# A nanobody against a NIPSNAP domain-containing protein

A tryptophan projects from a strand of the target, a NIPSNAP domain-containing protein from Pseudomonadota, and the CDR3 loop of a 122-residue nanobody gathers around it. The loop also reaches the neighbouring helices, while CDR1, CDR2 and part of the framework cover an adjoining surface.

Target sequence: MPAVVVQYVSKPRPGSSLETIMQISKEAAALWRKHGAEVSYWSVVGGEIGNLVFVVRFESFETYGRCMSAIAADPATMEWQAKRLKAGQAEWVRANTAFEIEI

Starting nanobody: EVQLVESGGGVVQPGGSLRLSCAASGFTLIDFNNYWYRQAAGIERELIASILVGGLKKYVDSVKGRFTISRDNSENTMYLQMNSLRAEDTGLYYCASISFDFFFSDDGKLYWGQGTLVTVSS

Predicted starting complex, target first:
């Protein structure tokens, strides 16, 4: 079954705290994992250097659909979003949703 | 005001067909990822089909070959054509639109319709 990947790209603001960014991102990862998603976090070292990429991976289209519905319905999602916004540590850049192409 | 409104649900015999509509107002469907979900009694809401920004269509295996998602951009409406309906297709059908940046963006949006009931009775 083709996997699905959602990538959330952010950019640390000048003067931001990496420690704070990591703590907030760990909380997001725990929230996604609570709903059955695989999560990894990446620092870009070639291309858009310094950007951070929060990657959520789903093993199938069905898992993607279930997890997205569950995360959207979880009150902790809105609480986390408010915390991230208040902390003001990173600029949101873009999001990508991609389906695996079997090769 | 932002709104998604489903219509076209009803009672149908097994093997029958229905066409669901999802009309959007307050935003443009083509700029969002758009989905049909369904929910049977006592079960988690399940994704059944999507039409993504750029037009890519995806279906879960249980509906492949029987259901077709489409979008009419001039009417700002998406559709679900359901053929060869089975008892297990009974449920409340929701349309949803999710902005690509939902989780991280200040402006990320997820919109749900109120649902339209499909009953396939033998």
């Amino acid at each position: 079954m083709p996997a699905v990947v959602v990538q959330y790209v952010s950019k640390p603001r000048p003067g931001s705290s990496l420690e704070t960014i990591m703590q907030i991102s760990k909380e997001a990862a725990a929230l996604w994992r609570k709903h059955g998603a695989e999560v990894s976090y990446w620092s870009v070292v070639g291309g858009e250097i310094g950007n951070l990429v929060f990657v959520v991976r789903f093993e199938s289209f069905e898992t993607y659909g279930r997890c997205m519905s569950a995360i959207a319905a979880d009150p902790a999602t809105m609480e986390w979003q408010a915390k991230r916004l208040k902390a003001g540590q990173a600029e949101w850049v873009r999001a990508n949703t991609a389906f695996e192409i079997e090769i | 005001e932002v709104q998604l409104v489903e219509s076209g649900g009803g009672v149908v015999q097994p093997g029958g067909s229905l066409r669901l509509s999802c009309a959007a107002s307050g935003f443009t469907l083509i700029d969002f990822n758009n989905y049909w979900y369904r929910q049977a009694a006592g079960i988690e809401r399940e994704l059944i089909a999507s039409i993504l920004v750029g037009g890519l269509k995806k279906y879960v295996d249980s509906v492949k070959g029987r259901f077709t998602i489409s979008r009419d951009n001039s009417e700002n409406t998406m559709y679900l054509q359901m053929n060869s309906l089975r008892a297990e297709d009974t449920g409340l059908y929701y349309c949803a639109s999710i902005s690509f940046d939902f989780f991280f963006s200040d402006d990320g949006k997820l919109y749900w319709g109120q649902g339209t009931l499909v009953t396939v009775s033998s």

All structures here are predicted, and each verdict on binding is computed from them rather than measured. Every step makes one substitution in the parent sequence, meaning the best nanobody so far, and only improvements are carried forward. Numbering runs sequentially along each chain and follows no antibody scheme.

## CDR3 at the target's strands, and the edge of CDR2

Problem 1: Classify the predicted effect of p.Phe100Trp, in CDR3, on binding as increased, decreased or unchanged.

Solution: Essentially unchanged, so the parent sequence stays. Like phenylalanine, tryptophan lies against the target's Trp92 and Ala95, and its larger ring also reaches Arg94. Meanwhile, binder Asp106 loses its salt bridge to target Arg84, which may offset the added contact.

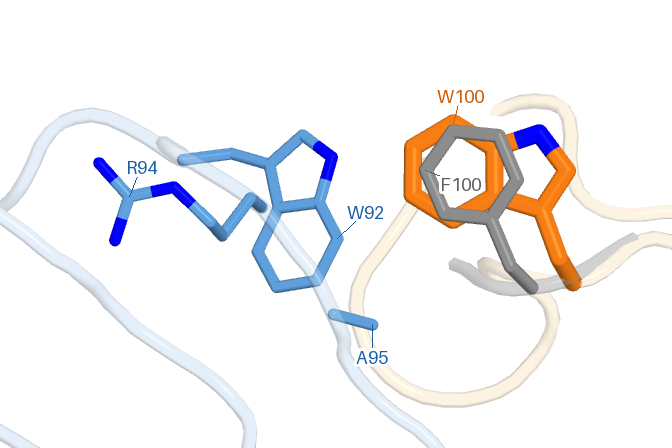
The p.Phe100Trp site, with the old side chain in gray, the new one in orange, and target Trp92, Arg94 and Ala95 in blue. The close-ups each come from a single predicted structure, whose polar contacts are dashed; only those that persist from model to model count as bonds in the text.

Problem 2: Relative to the parent sequence, is the CDR2 variant p.Tyr59Val predicted to bind more tightly or more loosely?

Solution: Neither; modelled affinity is about the same. Both side chains only graze target Phe61, so the ring probably has little to contribute. Binder Ser105 slips off target Trp92 at no evident cost.

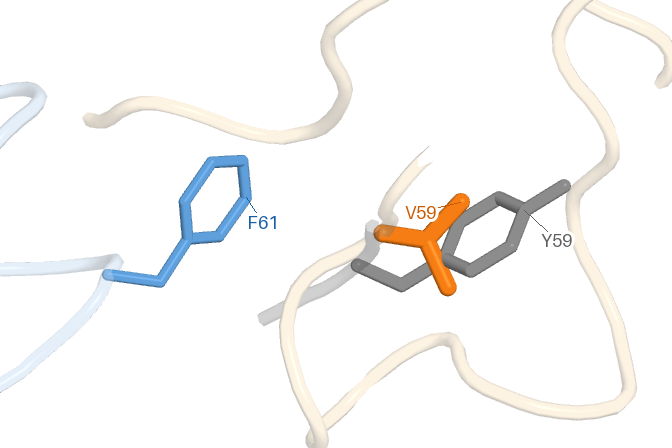
The p.Tyr59Val substitution beside target Phe61.

## CDR3 between helices and strands

Problem 3: If p.Phe104Asp is made, would you expect a stronger or a weaker binder?

Solution: Weaker, by prediction. Binder Phe104 nestles among the target's aromatic Tyr8, Phe54, Trp80 and Trp92, and its backbone hydrogen-bonds to Arg84. The aspartate variant cannot be placed reliably, so its contacts are unknown. A short, charged side chain would probably leave this space unfilled and be costly to bury.

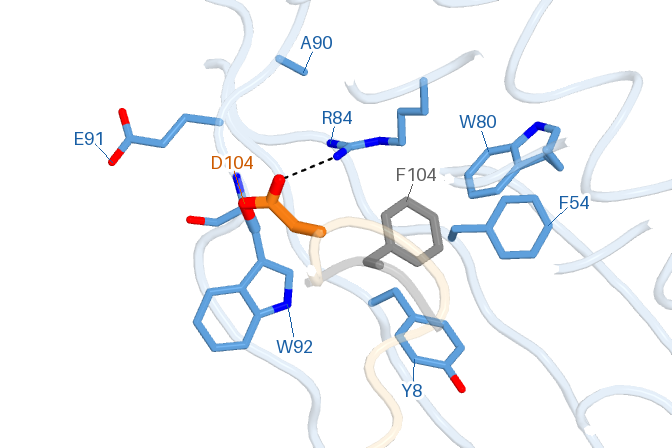
The p.Phe104Asp substitution among target Tyr8, Phe54, Trp80, Arg84 and Trp92.

Problem 4: Is predicted binding increased, decreased or unchanged by p.Phe103Leu?

Solution: About unchanged. Binder Phe103 occupies a pocket lined by target Tyr8, Ala28, Leu31, Trp32, Ile71, Thr77 and Trp80, of which leucine retains only Trp32 and Thr77. Target Gln81 loses its hydrogen bonds with the binder's backbone at 102 and 103, but gains one at Ser105. A smaller hydrophobic residue seems adequate, perhaps helped by this rearrangement.

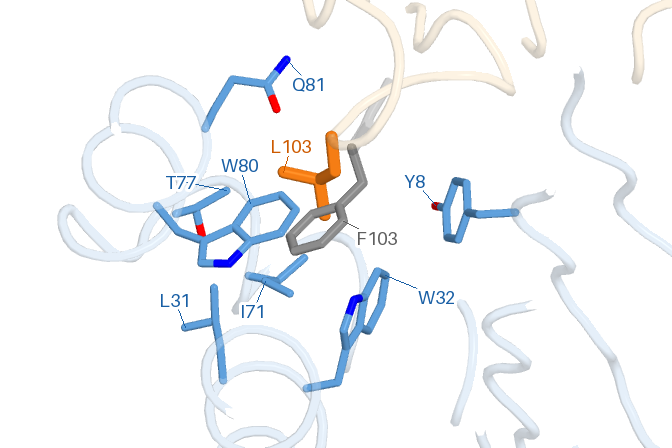
The p.Phe103Leu substitution with target Tyr8, Leu31, Trp32, Ile71, Thr77, Trp80 and Gln81.

Problem 5: Compared with the parent sequence, is p.Asp101Leu modelled as a tighter or a looser binder?

Solution: Neither; expected affinity stays level. Aspartate and leucine both rest on target Trp92, suggesting that the charge is dispensable here. Elsewhere, binder Phe102 picks up target Met68, and binder Ser105 loses touch with Trp92.

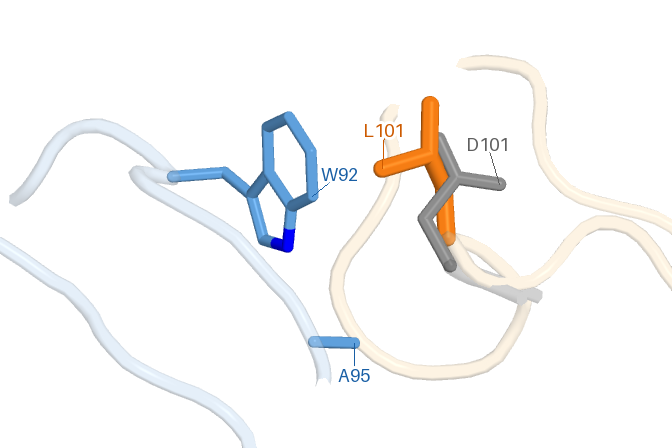
The p.Asp101Leu substitution near target Trp92 and Ala95.

Problem 6: With p.Phe103Ser in place, would you call the result a stronger or a weaker binder?

Solution: Weaker, in the prediction. The phenyl ring that spans the pocket between target Trp32 and Trp80 is gone, and no dependable bound arrangement emerges. Since leucine is tolerated, serine is probably too small and polar for this space.

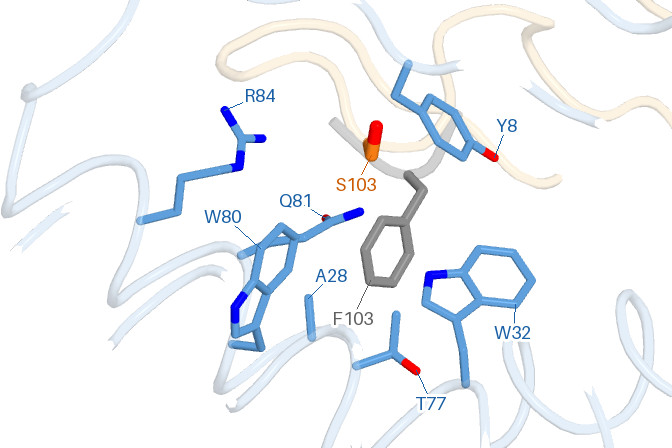
The p.Phe103Ser substitution amid target Tyr8, Ala28, Trp32, Thr77 and Trp80.

Problem 7: Classify the computed effect of p.Phe103His on binding: increased, decreased or unchanged?

Solution: Decreased. The modelled complex is too uncertain to show which of phenylalanine's pocket contacts survive. Histidine is aromatic, but its nitrogens need polar partners. Taken with leucine and serine, it suggests that hydrophobicity matters more at 103 than having a ring.

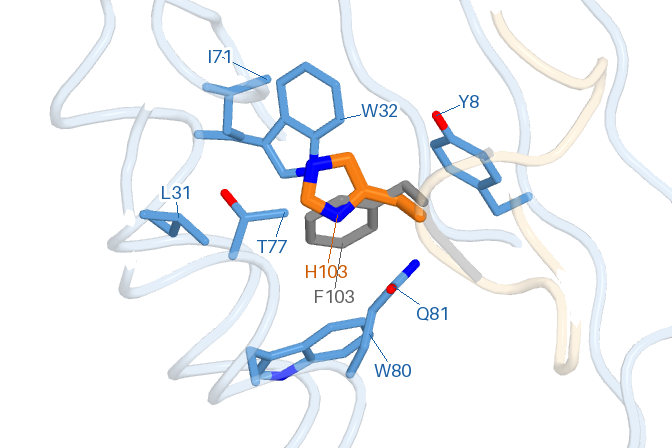
The p.Phe103His substitution with target Tyr8, Leu31, Trp32, Ile71 and Trp80.

## CDR1 and CDR3 along the helical face

Problem 8: Relative to the parent sequence, is the CDR1 variant p.Tyr35Glu a tighter or a looser binder?

Solution: Neither; predicted affinity roughly matches. Binder Tyr35 leans on target Tyr64 and hydrogen-bonds to it, whereas glutamate hardly reaches it. The contacts do not explain why this loss is tolerated.

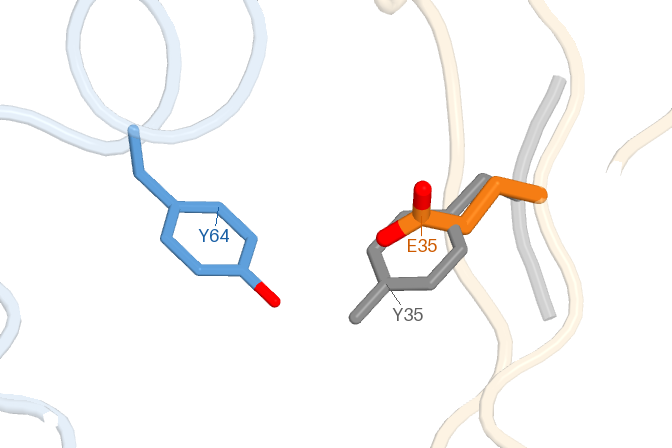
The p.Tyr35Glu substitution next to target Tyr64.

Problem 9: If p.Phe102Trp is made in CDR3, is the expected result a stronger or a weaker binder?

Solution: Stronger, as modelled, and Trp102 enters the parent sequence. It preserves phenylalanine's contacts with target Ala72 and Thr77 and the backbone hydrogen bond to Gln81, while extending to Met68 and Ile71. The broader indole probably helps by covering more of this nonpolar helical surface.

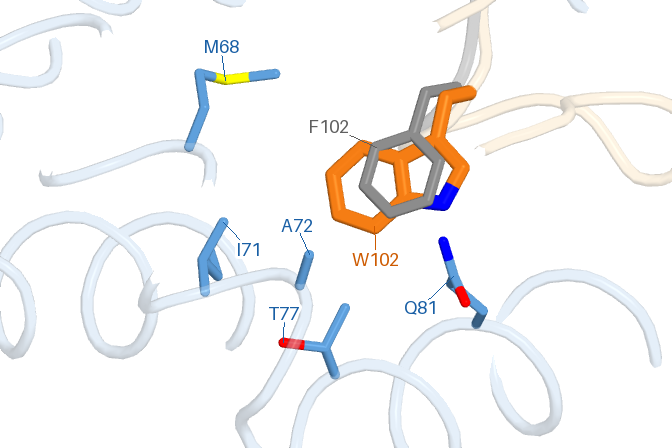
The p.Phe102Trp substitution with target Met68, Ile71, Ala72, Thr77 and Gln81.

## The strand around target Ala95

Problem 10: Classify the effect of p.Phe100Glu on predicted binding as increased, decreased or unchanged.

Solution: Increased by a large margin, and Glu100 is carried forward alongside Trp102. Glutamate gives up the ring's contact with target Trp92, stays against Ala95, and hydrogen-bonds to both the backbone and the side chain of Thr97. Its carboxylate likely satisfies polar groups that phenylalanine cannot pair with. In addition, binder Trp102 reaches target Trp32, while binder Phe103 leaves target Leu31.

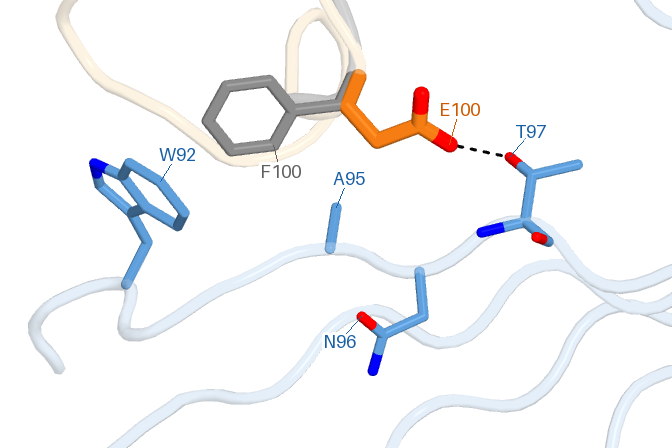
The p.Phe100Glu substitution alongside target Trp92, Ala95, Asn96 and Thr97.

Problem 11: Against this parent sequence, is p.Glu100Leu a tighter or a looser binder?

Solution: Looser, by computation. Leucine merely brushes target Tyr8 and Ala95, and the hydrogen bonds to Thr97 disappear, which is the likeliest cause. Binder Phe103 regains target Leu31, but binder Trp102 and Trp112 lose contact with target Trp32 and Ser69, respectively.

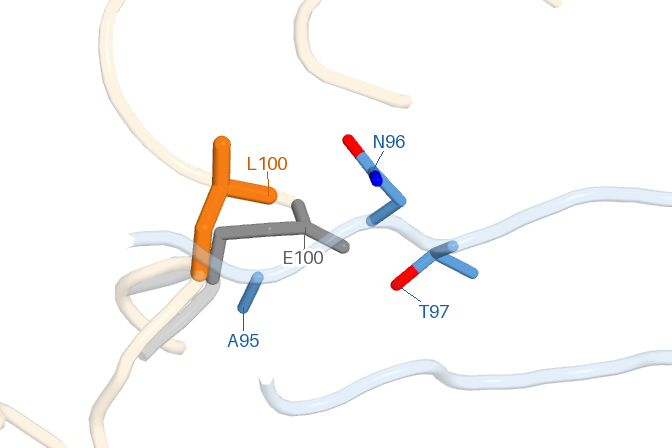
The p.Glu100Leu substitution beside target Ala95, Asn96 and Thr97.

Problem 12: Would p.Glu100Trp give a stronger or a weaker binder?

Solution: A much weaker one is predicted, so Glu100 stays. Tryptophan keeps the contact with target Ala95 but forfeits the bonds to Thr97. Binder Trp102 again loses target Trp32, although binder Phe103 gains contact with target Ile71. Phenylalanine, leucine and tryptophan all trail glutamate, which suggests that bulk cannot replace polar pairing here.

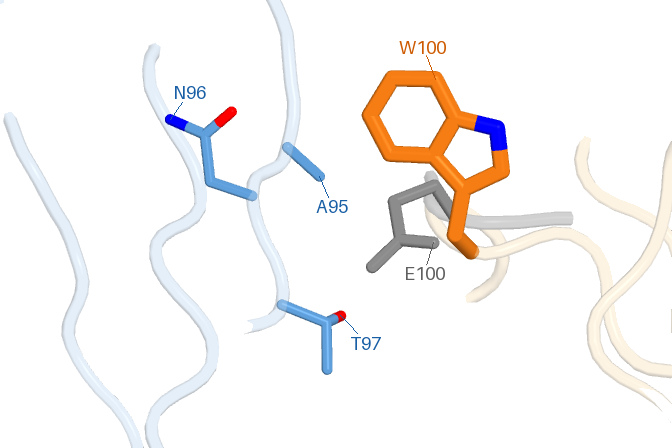
The p.Glu100Trp substitution facing target Ala95, Asn96 and Thr97.

## CDR2 and the flank of CDR3

Problem 13: Does p.Tyr59Met leave modelled binding increased, decreased or unchanged?

Solution: Effectively unchanged. Methionine, like tyrosine and valine, only skims target Phe61. This CDR2 position appears too peripheral to discriminate among them.

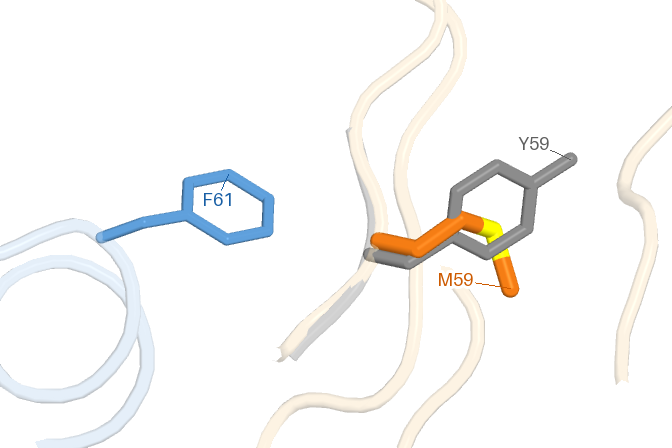
The p.Tyr59Met substitution near target Phe61.

Problem 14: Relative to the parent sequence, does the CDR2 variant p.Leu56Ile bind more tightly or more loosely?

Solution: Neither; computed affinity is similar. Both isomers sit against target Phe99, and moving the branch point apparently matters little to this hydrophobic contact.

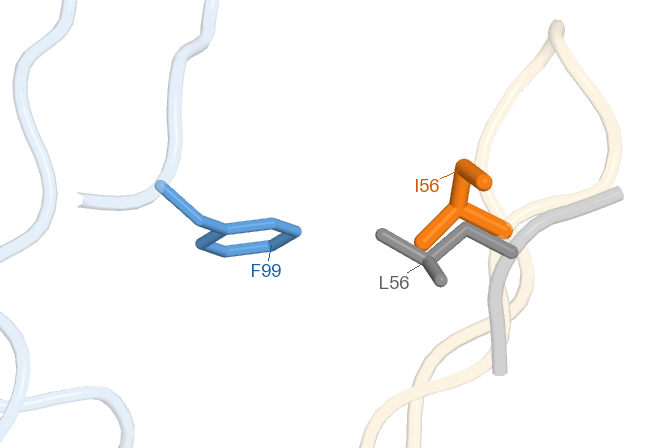
The p.Leu56Ile substitution beside target Phe99.

Problem 15: If p.Leu52Phe is made in CDR2, would you call the result stronger or weaker?

Solution: Stronger in predicted binding, and Phe52 is kept. Leucine meets only target Phe99, whereas phenylalanine also engages Phe61 and Tyr64. Joining this aromatic cluster seems to outweigh the contact that binder Leu56 loses with target Phe99.

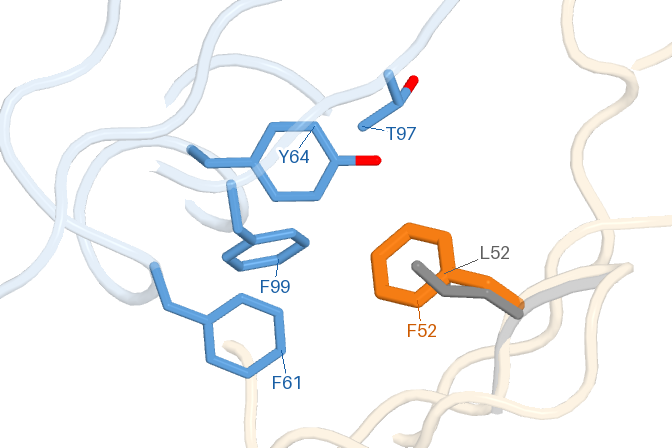
The p.Leu52Phe substitution with target Phe61, Tyr64, Thr97 and Phe99.

Problem 16: Classify the expected effect of p.Leu110Ala, in CDR3, on binding as increased, decreased or unchanged.

Solution: Roughly unchanged, so leucine remains. Binder Leu110 touches target Ala72, while the shorter alanine makes no consistent contact with the target. That small patch probably contributes little.

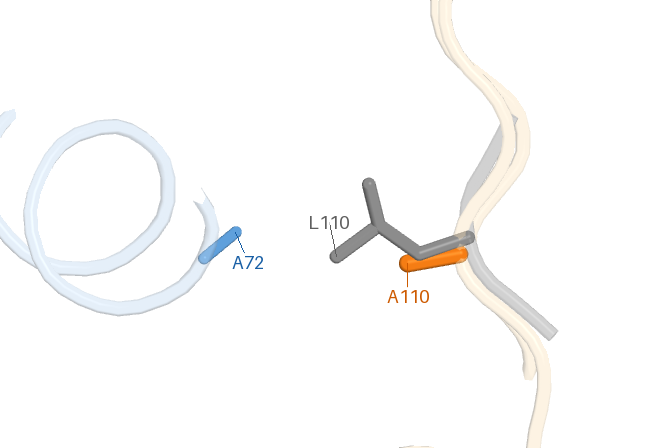
The p.Leu110Ala substitution near target Ala72.

## The whole interface

The best design combines p.Leu52Phe, p.Phe100Glu and p.Phe102Trp. It is predicted to bind far better than the starting nanobody, and its interface is modelled with confidence.

Final nanobody: EVQLVESGGGVVQPGGSLRLSCAASGFTLIDFNNYWYRQAAGIERELIASIFVGGLKKYVDSVKGRFTISRDNSENTMYLQMNSLRAEDTGLYYCASISEDWFFSDDGKLYWGQGTLVTVSS

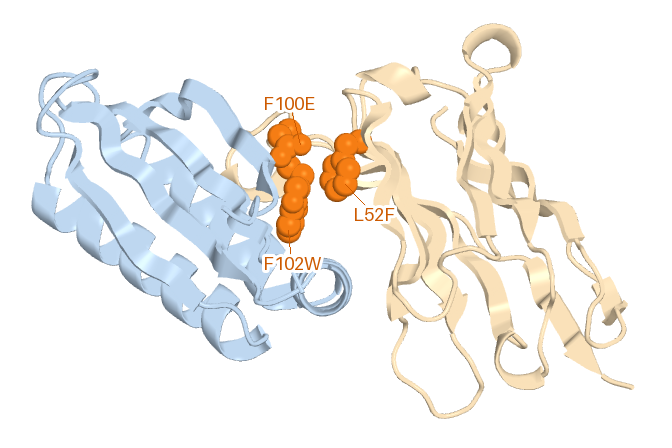
The final complex, with the target in pale blue, the binder in pale orange, and the substituted Phe52, Glu100 and Trp102 as orange spheres.

The predictions favor a CDR3 that pairs hydrophobic anchors with a well-placed hydrogen-bond acceptor. On the binder, that means glutamate at 100 facing target Thr97, tryptophan at 102 across the helical surface, phenylalanine or leucine in the pocket at 103, and phenylalanine at 104 among the target's aromatic rings. In CDR2, they favor phenylalanine at 52 against target Phe61, Tyr64 and Phe99.

Binder positions 35, 56, 59, 101 and 110 tolerate the substitutions tried, while the framework contacts remain untested. The choices to avoid, on these predictions, are polar or charged residues in the pockets at 103 and 104, and hydrophobic residues in place of glutamate at 100.